# A nanobody against a bacterial cytoplasmic protein

The target, a bacterial cytoplasmic protein or one domain of it: MGIKELLPIGSVVLLEGGEKKLMIFGIKQTADDVEYDYIGVIYPEGNLGNDQGQFFFQHEDIKEVIFKGYEDDERENFIGRLADFYAKQG

The starting nanobody: QVQLVESVGGLVQPGDSLRLSCAASGPGVDEYVLAWFRQVPGKEREFVSHINSDGITKYADSVEGRFTISRDSAKRTVYLQMNTLAPEDTAAYYCAATPPVGARRLRAANILSWGQGTLVTVSS

Modelled complex:
Amino acid sequence: MGIKELLPIGSVVLLEGGEKKLMIFGIKQTADDVEYDYIGVIYPEGNLGNDQGQFFFQHEDIKEVIFKGYEDDERENFIGRLADFYAKQG
Amino acid sequence: QVQLVESVGGLVQPGDSLRLSCAASGPGVDEYVLAWFRQVPGKEREFVSHINSDGITKYADSVEGRFTISRDSAKRTVYLQMNTLAPEDTAAYYCAATPPVGARRLRAANILSWGQGTLVTVSS
């Protein structure tokens, strides 16, 4: 699994079998002892409050990337540190 | 916001059938995916089946061919017809609801609303 190949936050995606799009706002998030590649909010509504409208998914669940989020040197540095962290775990 | 109330489950023998129902209410529920999950003590909740607002269904491999999910939009009710029940089907069954965001299989982490659960026991 390539950490550097994860989509940047702000990306808008459509999942396999989905009718509503999601915007990614986090990566490598754990729920119910399972680590997910992404957490997203329902698009265009966003966070519905009280953690409603937030959805966990894996990269393999993505059917289409509608919009790729913003990337800059700060993001590249962050993703590099994250990749190093995961390489040491394993 | 969305509320789900399951019917009473039951104690049955292997080979028997049982039908569960779940009444759904709340804003936007007519467009939600409705689903059934089940849980054996000590294990995680396991996907059983779901049905979207257009009536398109999906089933876990372990129940396909034996279980049928259906929904009545006028009554805002989802049903699970369970045929040819086996001891392996013994579990607490939960009605579930979530917006139609997709993925190959519904994951429990993505469920917004759960019913209280109802016990189905298939005695050996």
């Amino acid at each position: 699994m390539g950490i550097k190949e994860l989509l940047p936050i702000g990306s808008v995606v459509l999942l396999e079998g989905g009718e509503k799009k999601l915007m990614i706002f986090g990566i490598k998030q754990t729920a119910d002892d399972v680590e997910y590649d992404y957490i997203g909010v329902i698009y265009p509504e966003g966070n519905l409050g009280n953690d409603q409208g937030q959805f966990f998914f894996q990269h393999e669940d993505i059917k289409e990337v509608i919009f790729k989020g913003y990337e800059d040197d700060e993001r590249e540095n962050f993703i590099g540190r994250l990749a190093d962290f995961y390489a040491k775990q394993g | 916001q969305v509320q789900l109330v399951e019917s009473v489950g039951g104690l049955v023998q292997p080979g028997d059938s049982l039908r569960l129902s779940c009444a759904a209410s709340g804003p936007g529920v007519d467009e939600y995916v409705l689903a059934w999950f089940r849980q054996v003590p000590g294990k995680e909740r396991e996907f059983v089946s779901h049905i979207n607002s257009d009536g398109i269904t999906k089933y876990a491999d372990s129940v396909e061919g034996r279980f049928t999910i259906s929904r009545d939009s006028a009554k805002r009710t989802v049903y699970l017809q369970m045929n040819t029940l086996a001891p392996e089907d013994t579990a607490a069954y939960y009605c579930a609801a979530t917006p139609p965001v997709g993925a190959r299989r519904l994951r429990a982490a993505n469920i917004l609303s759960w019913g209280q659960g109802t016990l189905v026991t298939v005695s050996s």

The site combines a hydrophobic patch on the target's strands (Leu22, Ile42, Phe55), a loop from Glu16 to Lys20, and an acidic helical turn (Glu60, Asp61). The nanobody reaches it mainly through CDR3. Numbering runs sequentially along each chain, not by an antibody scheme. All structures and effects on binding here are a model's predictions, and none has been measured.

## The hydrophobic patch and its rim

What does Ala109Pro do in the nanobody's CDR3?

It brings a large predicted gain. Ala109 only grazes the target's Ala31, Asp32, Tyr36 and Phe56, whereas proline packs against Ala31, Asp32 and Phe56. The binder's Arg104 also gains packing on the target's Glu60 and a backbone hydrogen bond to Asp61. The ring probably fills space and stiffens CDR3 in a useful shape. This becomes the working design.

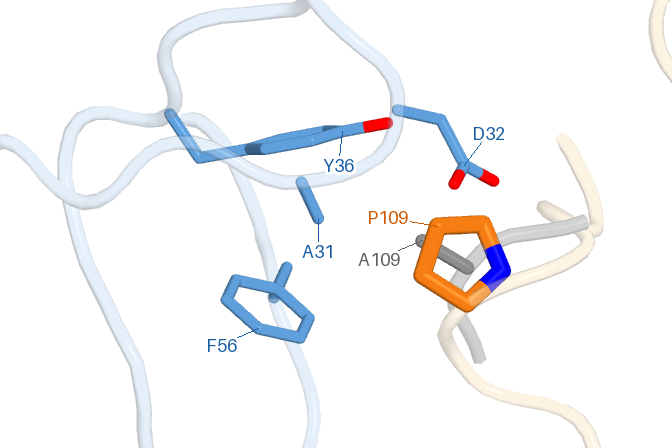
Ala109Pro beside the target's Ala31, Asp32, Tyr36 and Phe56, with the old side chain gray, the new one orange and target residues blue. Only one of the repeated predictions is pictured each time, with dashes for its possible hydrogen bonds; the discussion ignores those that don't recur across predictions.

How do Asp54Thr in CDR2 and Val101Ile in CDR3 fare together?

The pair is expected to enhance affinity. Asp54 sits near the target's Glu19, a like charge, while threonine is neutral and makes no lasting contact. Isoleucine covers the same target residues as valine (Leu22, Ile42, Phe55) with one more carbon. Less repulsion or fuller packing could explain the gain, and both replacements join the working design.

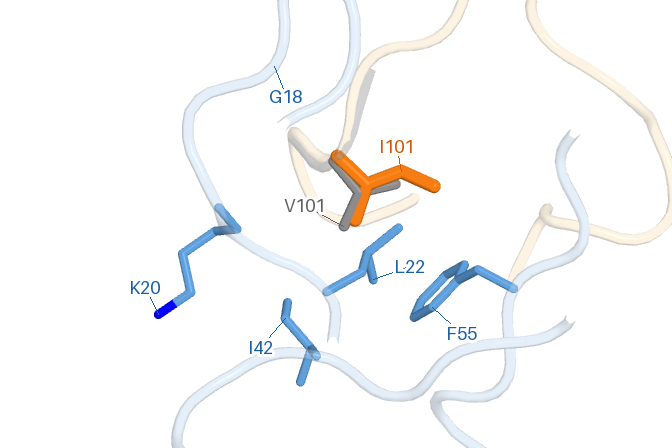
Val101Ile among the target's Leu22, Ile42 and Phe55.

## CDR3 along the loop and helical turn

What happens with Ala103Val, Arg107Asp and Leu112Asp?

Predicted binding is much weaker, and the model cannot place the binder reliably. In the working design, Ala103 makes a backbone hydrogen bond with the target's Glu16 and packs on Asp61, Arg107 lies against Tyr36 and forms a salt bridge with Asp61, and Leu112 rests on Phe55. The new aspartates would bring negative charge to an acid and an aromatic ring, both plausible liabilities.

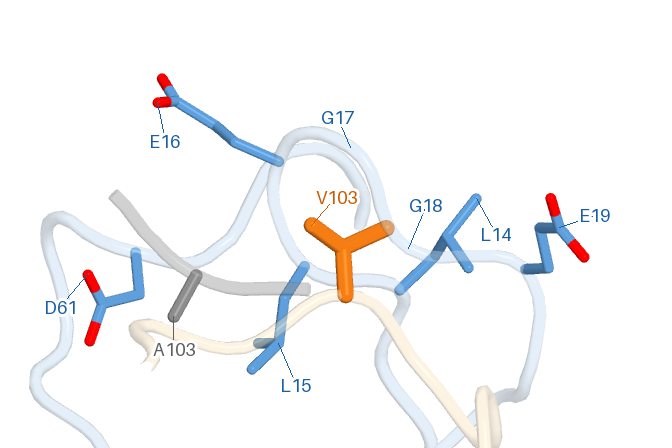
Ala103Val, overlaid on the earlier pose, near the target's Leu15, Glu16 and Asp61.

What about Pro100Phe with Ile101Val?

This is a far poorer predicted binder, with no dependable pose. Pro100 packs on the target's Glu19 and Lys20 and hydrogen-bonds to them backbone to backbone. Valine has already served at 101 on the hydrophobic patch, so suspicion falls more on phenylalanine, which is bulkier than proline and lacks its backbone restraint.

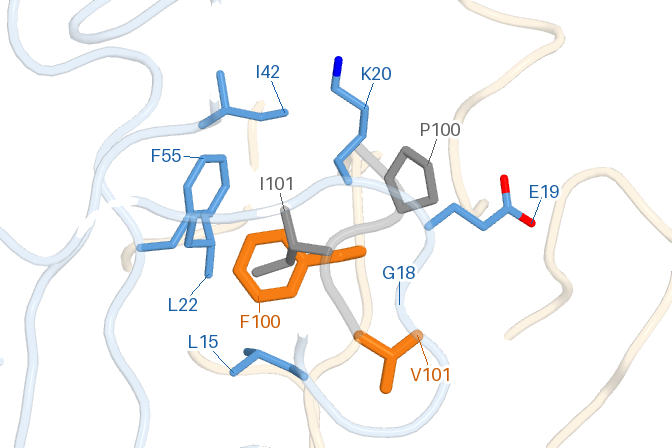
Pro100Phe and Ile101Val, overlaid on the earlier pose, with the target's Glu19, Lys20, Leu22, Ile42 and Phe55.

Where do Gly102Ala and Asn110Asp lead?

They lead to a large predicted loss and an uncertain placement. Gly102 skims the target from Leu15 to Gly18, where even a methyl group may not fit. Asn110 packs on the target's Phe55 and hydrogen-bonds to the Phe56 backbone. Aspartate has a similar shape but adds a charge and gives up the amide hydrogen donor. Either change could be responsible.

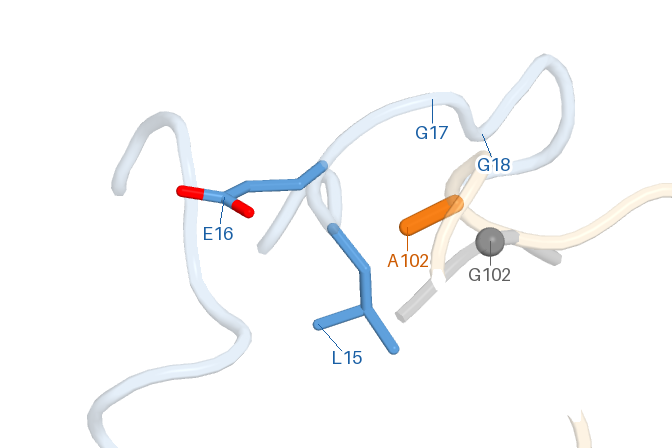
Gly102Ala, overlaid on the earlier pose, beside the target's Leu15, Glu16, Gly17 and Gly18.

What is the effect of Arg104Lys alone?

Predicted binding is about the same. Lysine loses arginine's hydrogen bond to the backbone of the target's Glu60, but keeps the packing on Glu60 and the backbone bond to Asp61. Either long, positive side chain seems to suit this acidic turn. The working design keeps arginine.

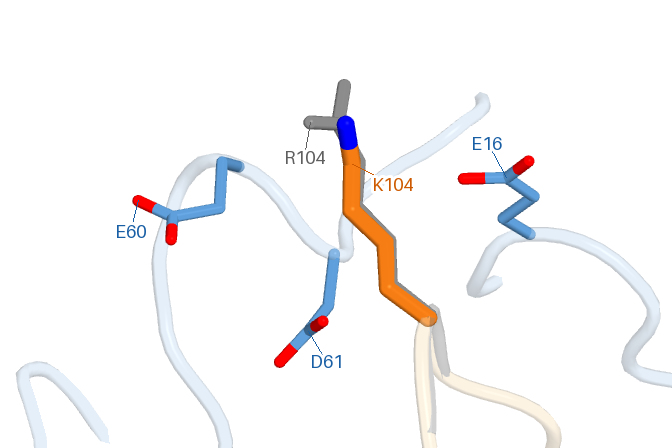
Arg104Lys near the target's Glu16, Glu60 and Asp61.

And if Arg104Lys comes with Ser53Asn and Pro100Val?

The combination is expected to reduce affinity sharply, and no pose is trustworthy. Lysine alone made little difference, which points to the other two. Ser53 in CDR2 only brushes the target's Glu19, while Pro100 is closely paired with Glu19 and Lys20, so losing proline is the likelier cause.

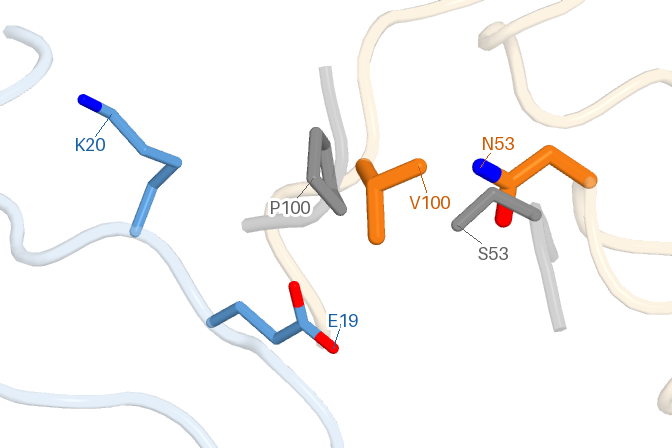
Pro100Val and Ser53Asn beside the target's Glu19 and Lys20.

## Around the target's Phe55

How does the design respond to Ile101Met and Leu112Ile?

It is predicted to bind much worse, with its position unresolved. Both original residues press on the target's Phe55, and Ile101 also meets Leu22 and Ile42. Methionine is longer and more flexible, and isoleucine branches earlier than leucine. Since both are hydrophobic, shape may matter here as well as greasiness.

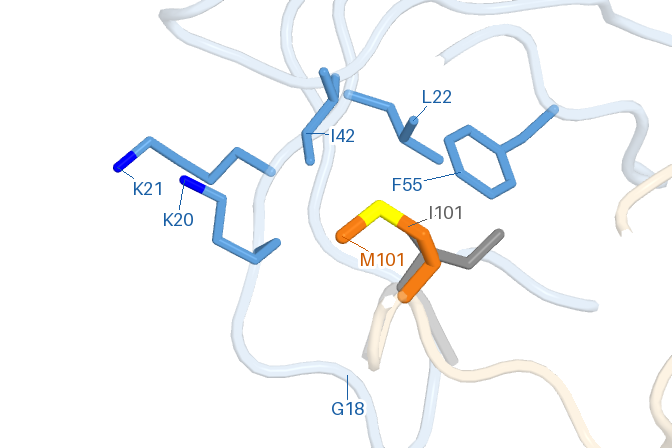
Ile101Met facing the target's Leu22, Ile42 and Phe55.

What comes of pairing Ile101Val with Asn110Gln?

The predicted loss is large, and the model settles on no clear complex. Valine reached the hydrophobic patch in earlier designs, making glutamine the stronger suspect. Its extra methylene could push the amide out of position for the bond that Asn110 makes to the backbone of the target's Phe56.

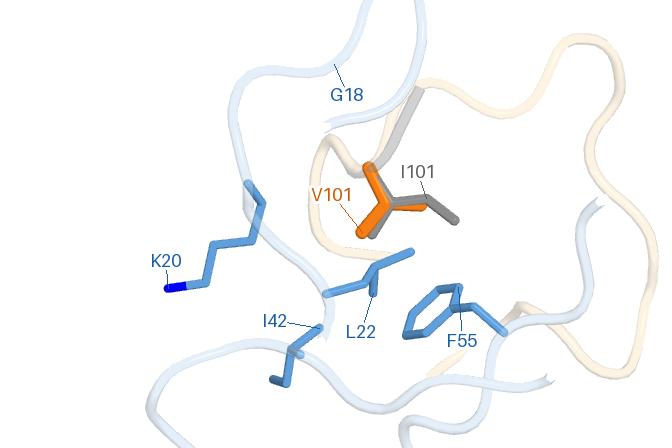
Ile101Val next to the target's Leu22, Ile42 and Phe55.

What do Ile101His, Gly102Thr and Arg107Leu do?

They make a much poorer predicted binder that cannot be positioned with confidence. Histidine offers a polar ring to the hydrophobic patch, threonine adds bulk by the target's Leu15–Gly18 stretch, and leucine cannot form a salt bridge with Asp61. This step does not separate their effects.

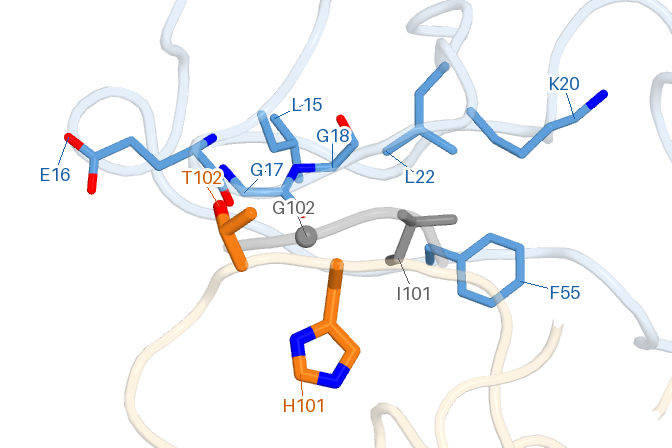
Ile101His and Gly102Thr, overlaid on the earlier pose, near the target's Leu15 to Gly18, Leu22 and Phe55.

How do Pro99Met, Ile101Leu and Asn110Thr turn out?

Predicted binding is far weaker, again without a reliable pose. All three original residues pack on the target's Phe55, and Pro99 and Ile101 also touch Ile42. The replacements may reshape that cluster too much, and the shorter threonine may miss the target's Phe56 backbone.

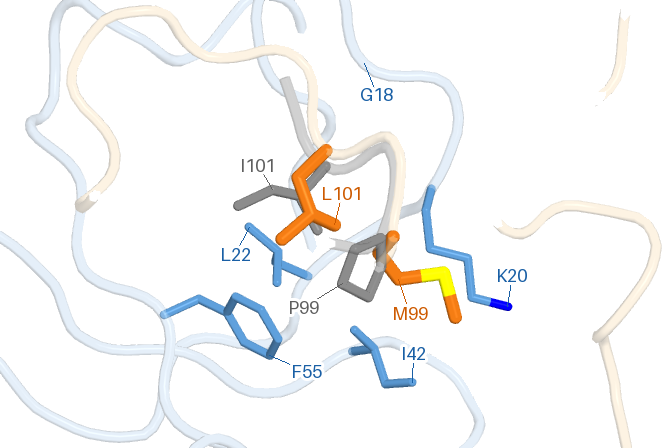
Ile101Leu and Pro99Met by the target's Leu22, Ile42 and Phe55.

## Facing the Glu16–Lys20 loop

What follows from Pro100Tyr and Gly102Glu?

A steep predicted loss follows, with the binding mode left in doubt. Both enlarge residues that lie close along the target's loop. Tyrosine may disturb the backbone pairing with Glu19 and Lys20, and glutamate brings another acid near the target's Glu16 and Glu19.

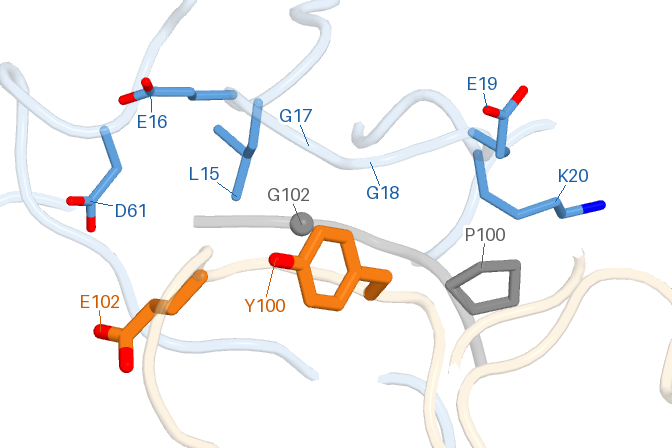
Pro100Tyr and Gly102Glu along the target's Leu15 to Lys20.

What about Pro100Gly together with Ala103Thr?

This variant is predicted to bind far worse. Gly100 keeps the backbone bonds to the target's Glu19 and Lys20 but loses proline's packing. Thr103 only grazes Leu15 and Glu16, without alanine's bond to Glu16 or contact with Asp61. The binder's Leu112 gains packing on the target's Leu48, but Arg104 and Arg107 lose contacts with the acidic turn. A looser backbone or a bulkier residue 103 may shift CDR3.

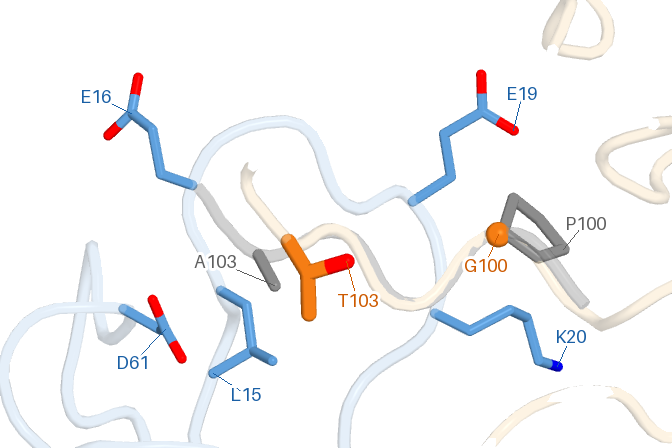
Pro100Gly and Ala103Thr near the target's Glu16, Glu19, Lys20 and Asp61.

How do Thr54His, Pro99Val and Ala103Gly work out?

The result is a better predicted binder. His54 hydrogen-bonds to the target's Glu19, where threonine had no stable partner. Val99 keeps proline's packing on Ile42 and Phe55 and adds Lys20. Gly103 gives up the contact with Asp61 but retains the backbone bond to Glu16. No one replacement can claim the gain, and all three enter the working design.

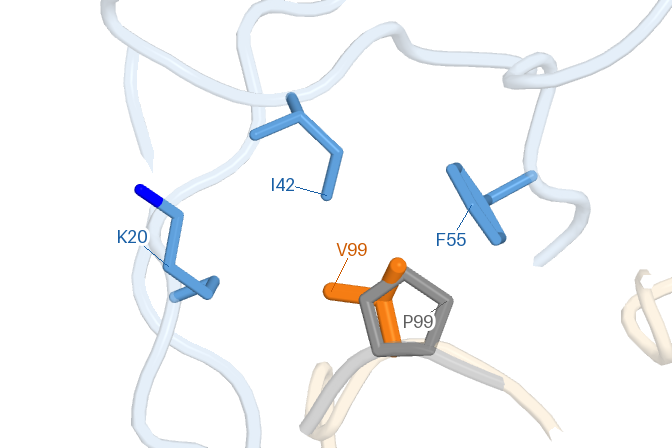
Pro99Val against the target's Lys20, Ile42 and Phe55.

What happens with Ile101Phe, Gly102Tyr and Arg104Glu?

Predicted binding is much weaker, and the nanobody adopts a different pose. Phe101 lies on the target's Gly53 and Phe55, leaving Leu22. Tyr102 leaves the loop to pack on Ala31 and Phe56 and hydrogen-bond with Asp32 and the Gln54 backbone. Glu104 touches the target's Asp51, whereas Arg104 in the working design holds Glu60 and Asp61 and forms a salt bridge with Glu16. Added bulk and reversed charge probably disfavor the original fit.

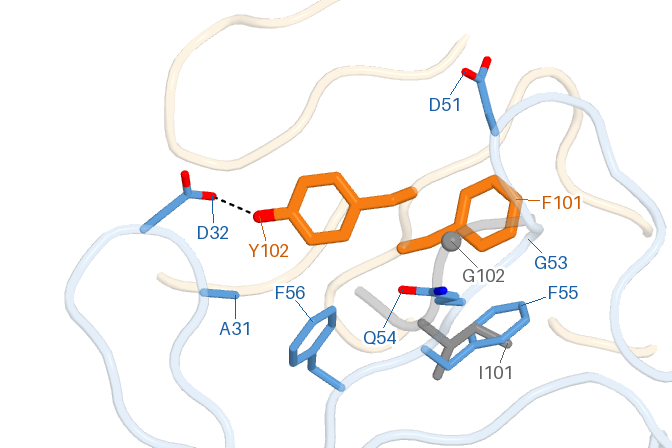
Ile101Phe and Gly102Tyr, with the old binder laid onto the new pose, near the target's Ala31, Asp32, Gly53, Gln54, Phe55 and Phe56.

What do Asn52Lys in CDR2 and Gly103Asn change?

They are expected to reduce affinity greatly. Asn52 has only slight contact with the target's Glu19, while lysine hydrogen-bonds to the Gly17 backbone. Asn103 keeps the backbone bond to Glu16. However, the binder's Arg104 loses its salt bridge with Glu16 and its contacts with Glu60, perhaps displaced by its larger neighbor.

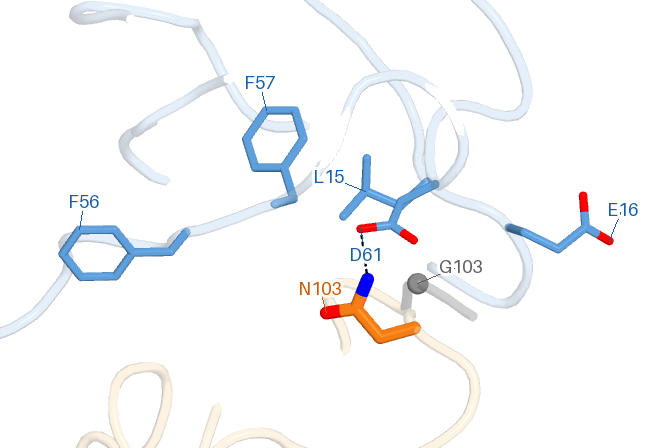
Gly103Asn among the target's Leu15, Glu16, Phe56, Phe57 and Asp61.

## The whole interface

The best design carries Asp54His, Pro99Val, Val101Ile, Ala103Gly and Ala109Pro. It is predicted to bind far better than the starting nanobody, with a confidently modelled interface.

Its sequence: QVQLVESVGGLVQPGDSLRLSCAASGPGVDEYVLAWFRQVPGKEREFVSHINSHGITKYADSVEGRFTISRDSAKRTVYLQMNTLAPEDTAAYYCAATVPIGGRRLRAPNILSWGQGTLVTVSS

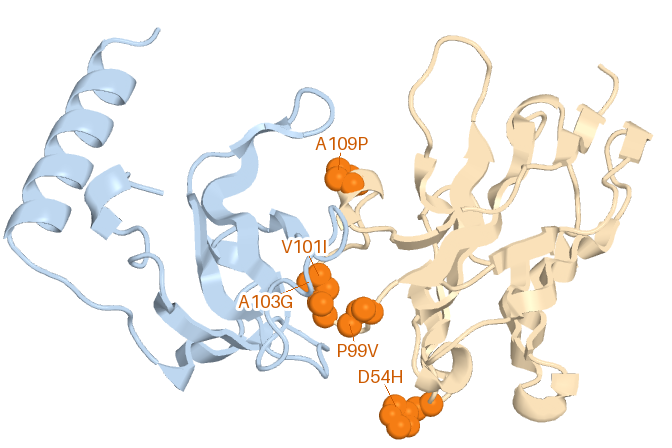
The final complex, with the target pale blue, the binder pale orange and side chains that differ from the start as orange spheres.

What does this target want from a binder?

The predictions favor compact hydrophobic residues on the target's patch: Val99 on Ile42 and Phe55, Ile101 on Leu22 and Phe55, and Leu112 on Phe55. Asn110 adds a short amide that reaches the target's Phe56 backbone. Pro109, against Ala31 and Phe56, gives the one predicted gain traceable to a single replacement.

Along the target's loop, they favor backbone pairing and little bulk, with proline at binder position 100, glycine at 102, and glycine or alanine at 103. The target's acids suit long positive side chains, arginine or lysine at 104 and arginine at 107, and a hydrogen-bond partner such as His54 beside Glu19.

The things to avoid are acids facing this acidic surface, larger residues at 102 or 103, and the loss of Pro100 or Asn110. These cautions are less certain, because each rests on replacements made in combination.